# Side-chain changes in a minibinder against a Streptomyces NUDIX protein

The starting design is a three-helix, 63-residue minibinder that lies across strands and loops of its target, a NUDIX domain-containing protein from an unclassified Streptomyces.

Target: METRETVRAVLLDSADRLLMFRLVDSEGVPRWTCPGGGLKEGEGLDEAVRRELREETGLVAVQVGPLVWVGTPWITHRRGYAQLVKQSYVLVRTISTQVDHRSLQDHERKSIKGYRWWSLSELKATPERLLPDDDLVPQLESILKYGPPPKPVTVSG

Starting binder: MISEEERERLAAETEELERELEEFLSSPAGAEMFDDFMERYFESNPGRISLREALRLLRAAAQ

Modelled complex:
Amino acid sequence: METRETVRAVLLDSADRLLMFRLVDSEGVPRWTCPGGGLKEGEGLDEAVRRELREETGLVAVQVGPLVWVGTPWITHRRGYAQLVKQSYVLVRTISTQVDHRSLQDHERKSIKGYRWWSLSELKATPERLLPDDDLVPQLESILKYGPPPKPVTVSG
Amino acid sequence: MISEEERERLAAETEELERELEEFLSSPAGAEMFDDFMERYFESNPGRISLREALRLLRAAAQ
């Protein structure tokens, strides 16, 4: 079974809003996730998160911060086989909020059904599923109040 | 929301689960069994499954 390392951007604008993408699974159930994707061979987290943000959002003038969260591993079925996924979450800041999906790969276009810049209060109020489950809101709140943690925090997925 | 202590236990559990998976996959027979089990699982269960739950189900099926 192959291991897929992925990176996600905890991407904040100047108003401390978080960018999330809306995904819909095969059963039509929506969820929100941070932008990101799989690391390429030889790629570090900084390189991967910059590349994924450029591809998924068009944003290039970003400030990449520390690794803040590490997801517990999970297994998915992708491209005809099972993969073990290990996710890393990196804090990223941007001044620009102009998102451009033109660089998305074809499979990403099918999965991503929208995007939204969320305030913390909106995230606390929404009934929608936010990934990482149960950890997104309290961990984002901790970053906004106290800054990034001194060591990465383990989160659910 | 879990406490810092609970997060530390979760991280330690994750390392143990990864070691368990590596040990299981260390033989060709174990690797084939795991792949077959996961393929059957995903035929009926689209989506994702935590490593903890996948290993729990595999252990239960191996009885």

The binder's first helix runs past target T72, P73, V153 and T154, with salt bridges from binder R7 and E18 to target D135 and K86. Its second helix covers target I75, and the segment after it hydrogen-bonds along target P73 to T76.

All structures are computed, and each change's effect is inferred from a model's assessment of the interface, not measured. Changes are always to the binder, and the baseline is the best design so far.

## A11R and I49L

A11 grazes target T154; I49 rests on target I75 and pairs with its backbone. How does binding shift, if at all?

Prediction: It hardly shifts, and the baseline stays.

R11 still only grazes T154. L49 loses the packing but keeps the backbone bond, which may matter more.

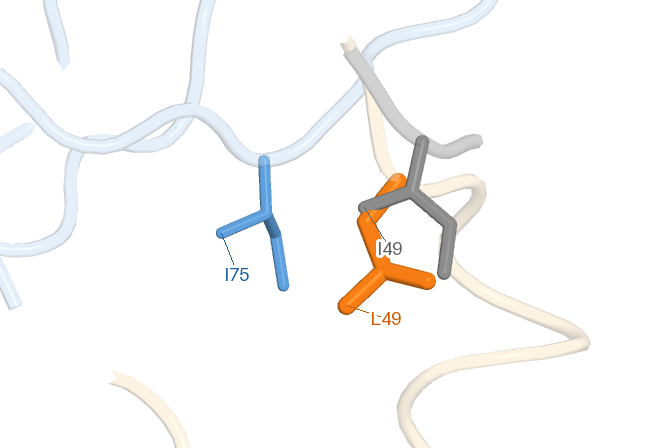
I49L beside target I75, with the old side chain gray, the new one orange and target residues blue. Each close-up shows one of several predicted models, with close polar atoms joined by dashes; the text goes by what most predictions agree on, which may be fewer bonds.

## S3T, A11R and L58A

S3 and L58 have no lasting target contact, while A11 brushes target T154. Do these changes leave affinity intact?

Prediction: Yes, it is about the same.

The contacts are unchanged too, suggesting that these positions contribute little.

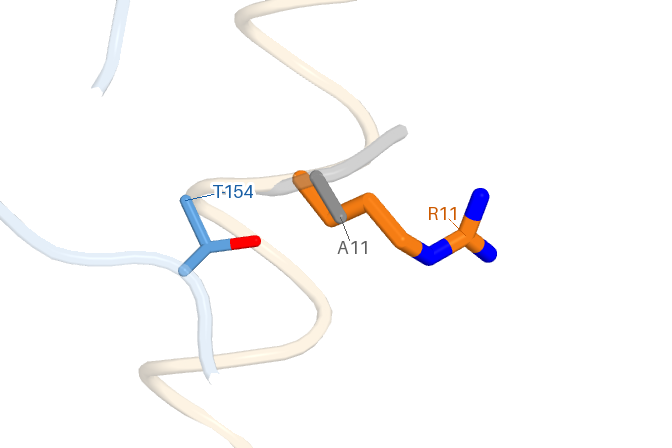
A11R beside target T154.

## T14A, L21M and L51M

T14 and L51 meet target P73, L51 also through a backbone bond; L21 lies against target M1 and L84. Can this design out-bind the baseline?

Prediction: No, it falls far short.

A14 moves to target T72, M21 makes only glancing contact, and M51 gains packing but loses the backbone bond. Together they may unsettle the fit around P73.

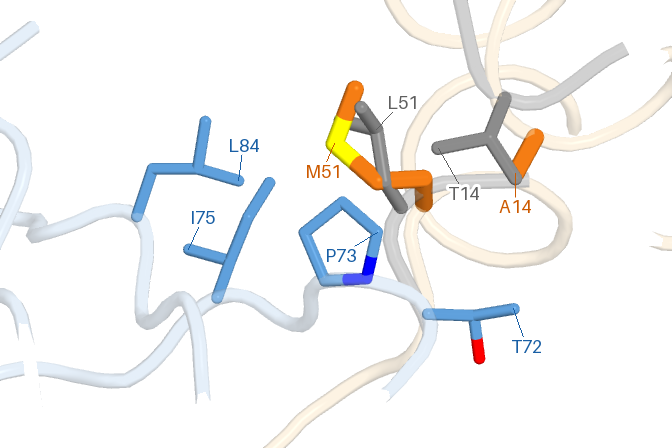
L51M and T14A among target T72, P73, I75 and L84.

## P46N and R48I

P46 is clear of the target, and R48 leans on target W74. How would you characterise the outcome?

Prediction: Greatly impaired binding.

I48 still meets W74, so contacts offer no explanation. The loop may need proline's rigidity, or arginine's charge and reach.

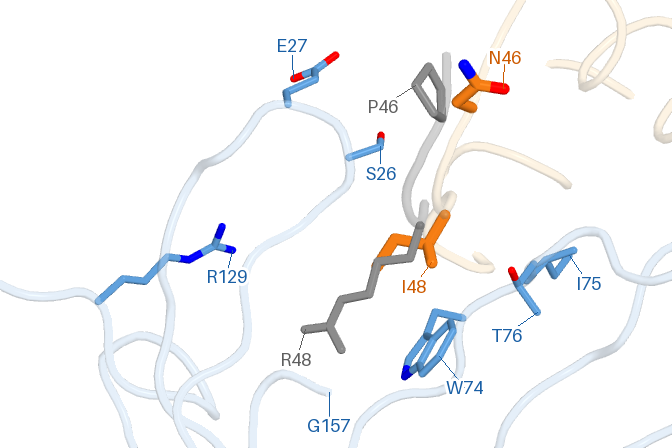
R48I and P46N near target S26, W74, I75 and T76.

## R7M and I49T

R7 pairs with target D135 and touches V153; I49 holds target I75 by side chain and backbone. Which way does binding move, if either?

Prediction: Sharply downward.

Uncharged M7 loses the salt bridge, and the smaller, polar T49 keeps only its backbone bond. Either could be costly.

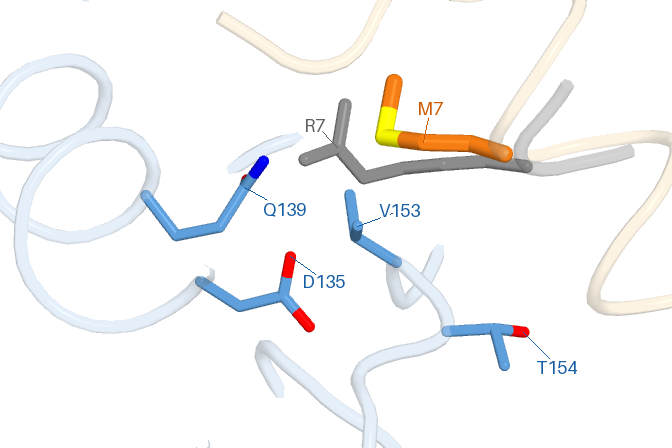
R7M near target D135, Q139, V153 and T154.

## F34M and A54P

F34 covers target M1 and I75, and A54 just reaches I75. Does affinity survive these changes?

Prediction: No, it drops steeply.

The model finds no reliable placement for the binder. Proline may distort the third helix, and methionine lacks the ring's broad face.

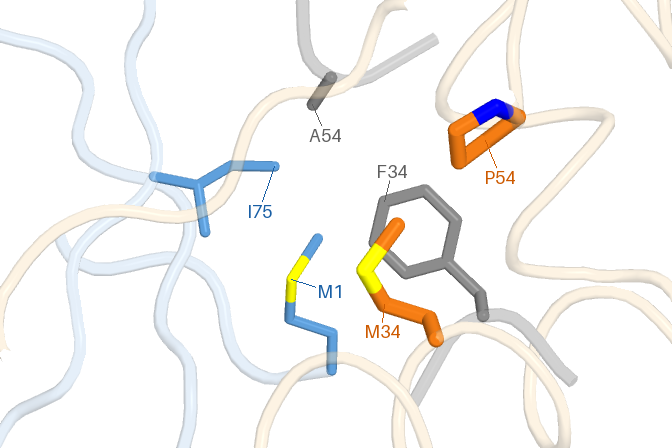
F34M and A54P, overlaid on the baseline's pose, near target M1 and I75.

## A11R, T14S and P46Y

A11 skims target T154, T14 sits on target P73, and P46 makes no steady contact. Can this design beat the baseline?

Prediction: No, it falls short.

S14 keeps P73 and Y46 reaches target S26, so no lost contact explains it. Replacing the loop proline is again a suspect.

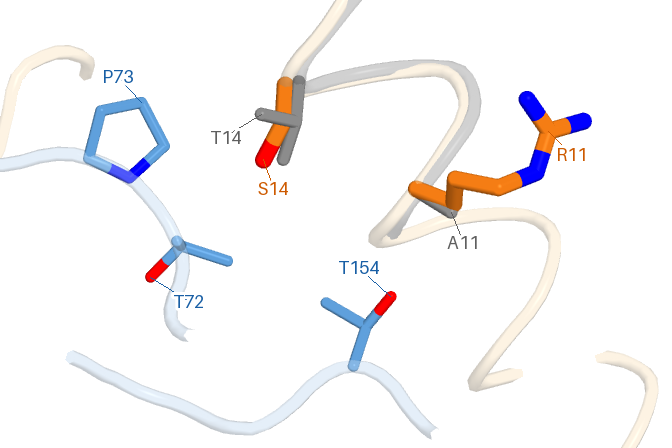
T14S and A11R near target T72, P73 and T154.

## I2R, T14S and E39D

I2 and E39 have no stable partner on the target; T14 touches target P73. What is the binding outcome?

Prediction: Improved binding. This design becomes the baseline.

S14 stays on P73, R2 has no settled contact, and the shorter D39 hydrogen-bonds to target H77. That bond may help, but no change is isolated.

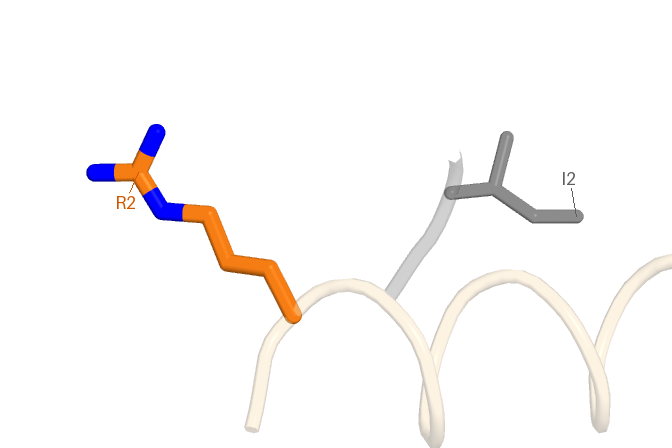
I2R, with the old binder overlaid on the new pose and no target residue close enough to draw.

## L10D, M38L and Y41F

L10 now only grazes target T72 and T154, M38 covers target I75 and A82, and Y41 is off the interface. How does binding respond?

Prediction: It shifts far downward.

L38 keeps only I75, and the bond from binder D39 to target H77 disappears. D10 also puts a charge where a nonpolar side chain may fit better.

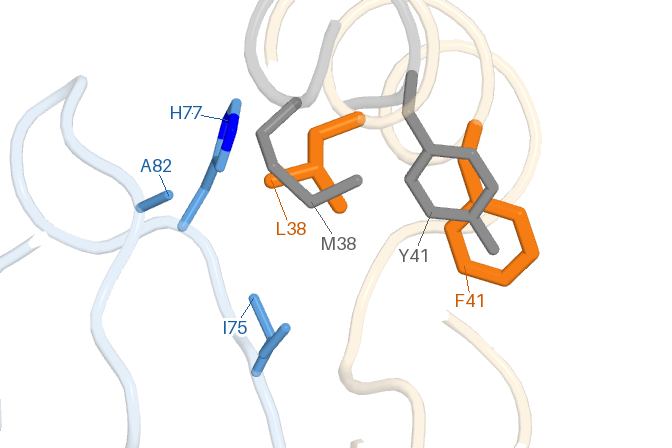
M38L and Y41F near target I75, H77 and A82.

## L10D and M38L

Here Y41 stays, and only L10, near target T72 and T154, and M38, on target I75 and A82, change. Is affinity intact?

Prediction: No, it drops, though less steeply.

The contacts with target A82 and H77 are again lost. The milder fall suggests that Y41's hydroxyl helps, perhaps within the binder's fold.

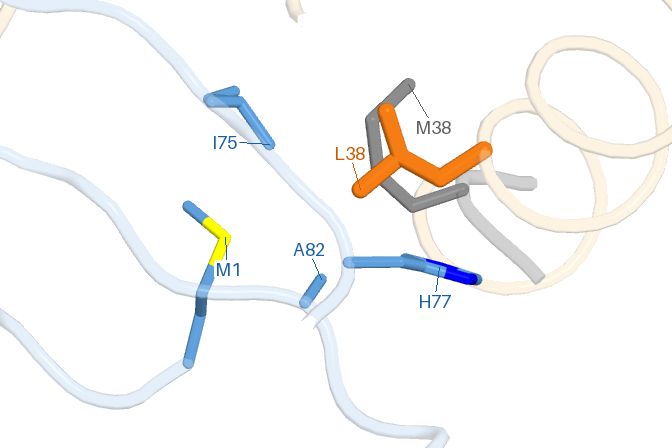
M38L near target M1, I75, H77 and A82.

## A11R and P46Y

A11 lightly touches target T154, and P46 has no regular partner. Can this pair out-bind the baseline?

Prediction: No, it binds more weakly.

R11 settles on T154 and Y46 on target D25 and S26, but binder S14 and L51 lose their respective packing and backbone bond to target P73. Since A11R appears in tied designs, P46Y is the likelier cause.

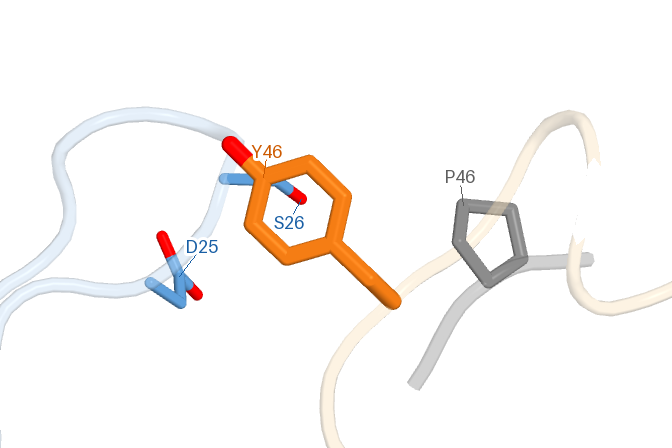
P46Y beside target D25 and S26.

## R7H, A11G and F42Y

R7 now rests only on target V153, A11 brushes target T154, and F42 spans target I75 to H77. How would you describe the outcome?

Prediction: Essentially unchanged binding; the baseline stays.

H7 hydrogen-bonds to target Q139 and T154, and Y42 to the backbone of I75 and T76, while binder G47 loses its bond to T76. Gains and losses may cancel.

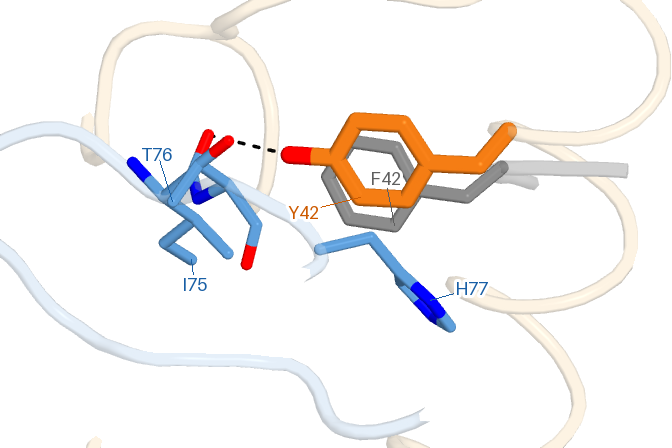
F42Y against target I75, T76 and H77.

## M38W, I49V and A54V

All three original residues meet target I75, A54 only faintly, and M38 also meets A82. Does binding shift?

Prediction: Yes, steeply downward.

W38 spreads onto target T76 and H77, and V54 presses on I75, but binder D39 loses H77 and binder L21 loses target L84. The added bulk may crowd this patch.

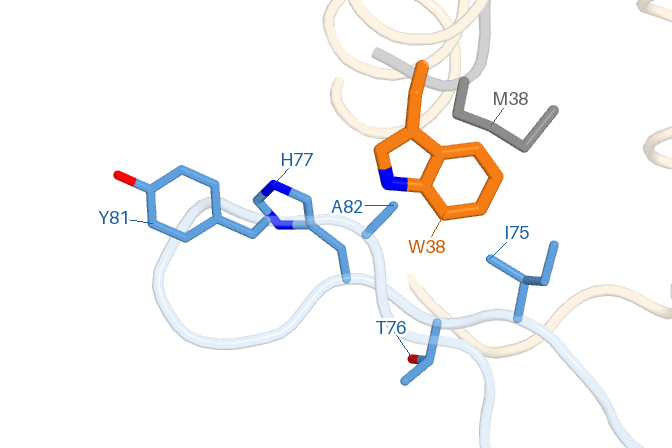
M38W among target I75, T76, H77, Y81 and A82.

## S27T and A61L

Neither S27 nor A61 engages the target. Is affinity preserved?

Prediction: Yes, it is roughly intact, and the baseline stays.

Neither replacement finds a partner, which probably explains the tie.

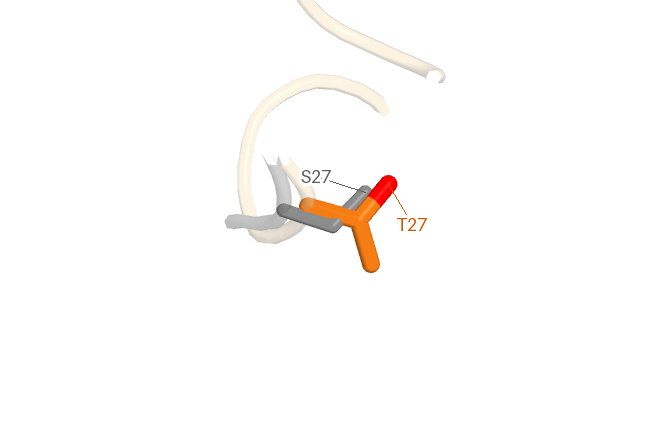
S27T, with no target residue close enough to draw.

## D35N and A54P

D35 is at the fringe of target M1, and A54 at that of target I75. Can this design surpass the baseline?

Prediction: No, it falls well short.

Again no reliable pose emerges. The shared change is A54P, and proline, unable to donate a backbone hydrogen bond, plausibly disrupts the helix.

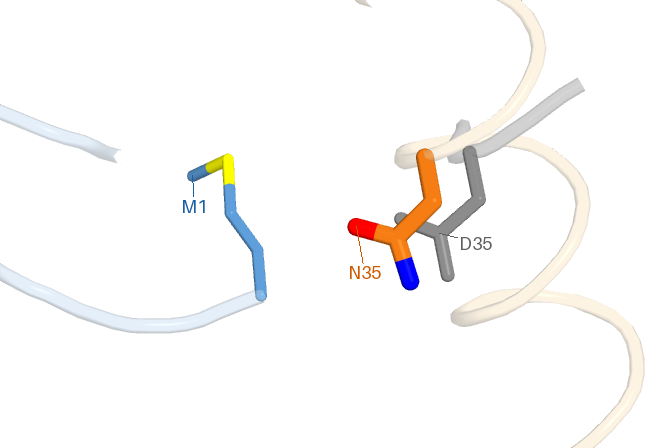
D35N, overlaid on the baseline's pose, beside target M1.

## L17A and M38L

L17 has no lasting target contact; M38 lies on target I75 and A82. What outcome do you expect?

Prediction: Improved binding. This design becomes the baseline.

L38 retains both partners, while binder M1 reaches target V137 and binder R2 pairs with the backbone of target D134. The smaller A17 may let the first helix reseat. M38L's earlier setbacks may therefore reflect L10D, though neither change here is tested alone.

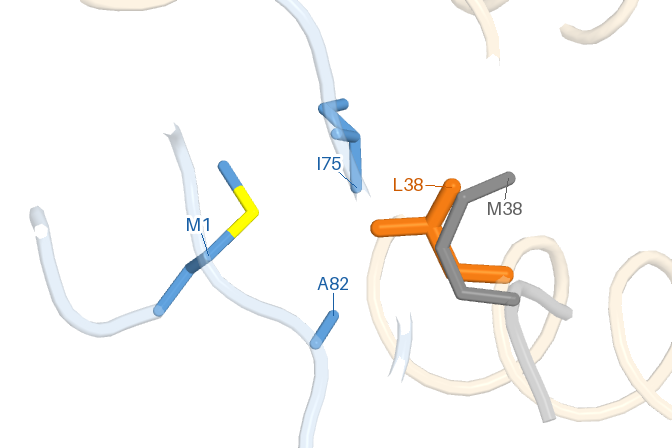
M38L near target M1, I75 and A82.

## R7K and S14H

R7 touches target V153, and S14 now sits against target T72. Where does binding go, if anywhere?

Prediction: Far downward.

K7 leaves V153, H14 spreads over target T72, P73 and T154, and binder R2 loses target D133 and D134. The larger ring may push the helix out of place.

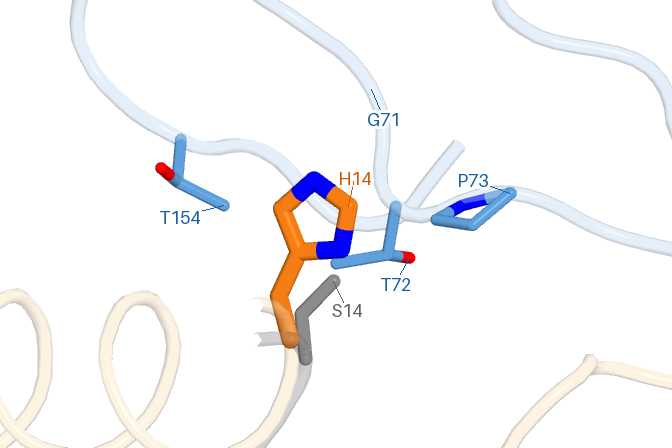
S14H among target G71, T72, P73 and T154.

## What this target wants

The best design carries I2R, T14S, L17A, M38L and E39D. It has a confidently modelled interface and is predicted to bind far better than the start.

Final binder: MRSEEERERLAAESEEAERELEEFLSSPAGAEMFDDFLDRYFESNPGRISLREALRLLRAAAQ

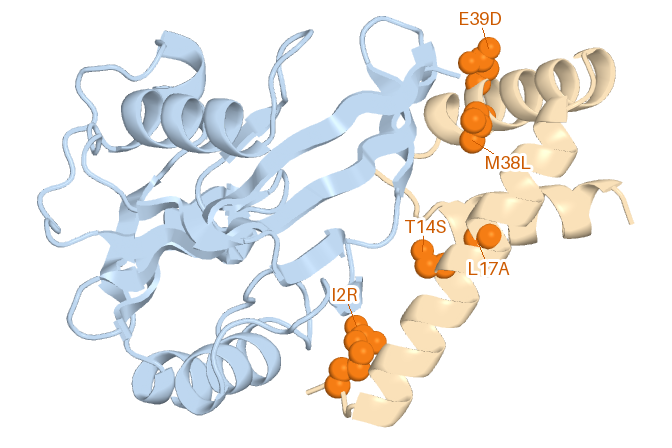
The final complex, with the target pale blue, the binder pale orange and side chains that differ from the start as orange spheres.

The predictions favor nonpolar cover for target I75 and its neighbors: rings at binder 34 and 42, and a medium side chain such as leucine at 38. Binder G47, I49 and L51 supply backbone bonds along target P73 to T76, with R48 against target W74.

Along the first helix, they favor a nonpolar residue at 10 and small ones at 14 and 17, keeping binder R7 on target V153 and the salt bridge from binder E18 to target K86. Arginine at binder 2 suits the acidic target loop from D133 to D135.

They also favor keeping binder Y41 and P46, and avoiding proline at 54, aspartate at 10 and bulky rings at 14 or 38, although most of this evidence comes from combined changes. Extra contacts alone do not ensure stronger predicted binding.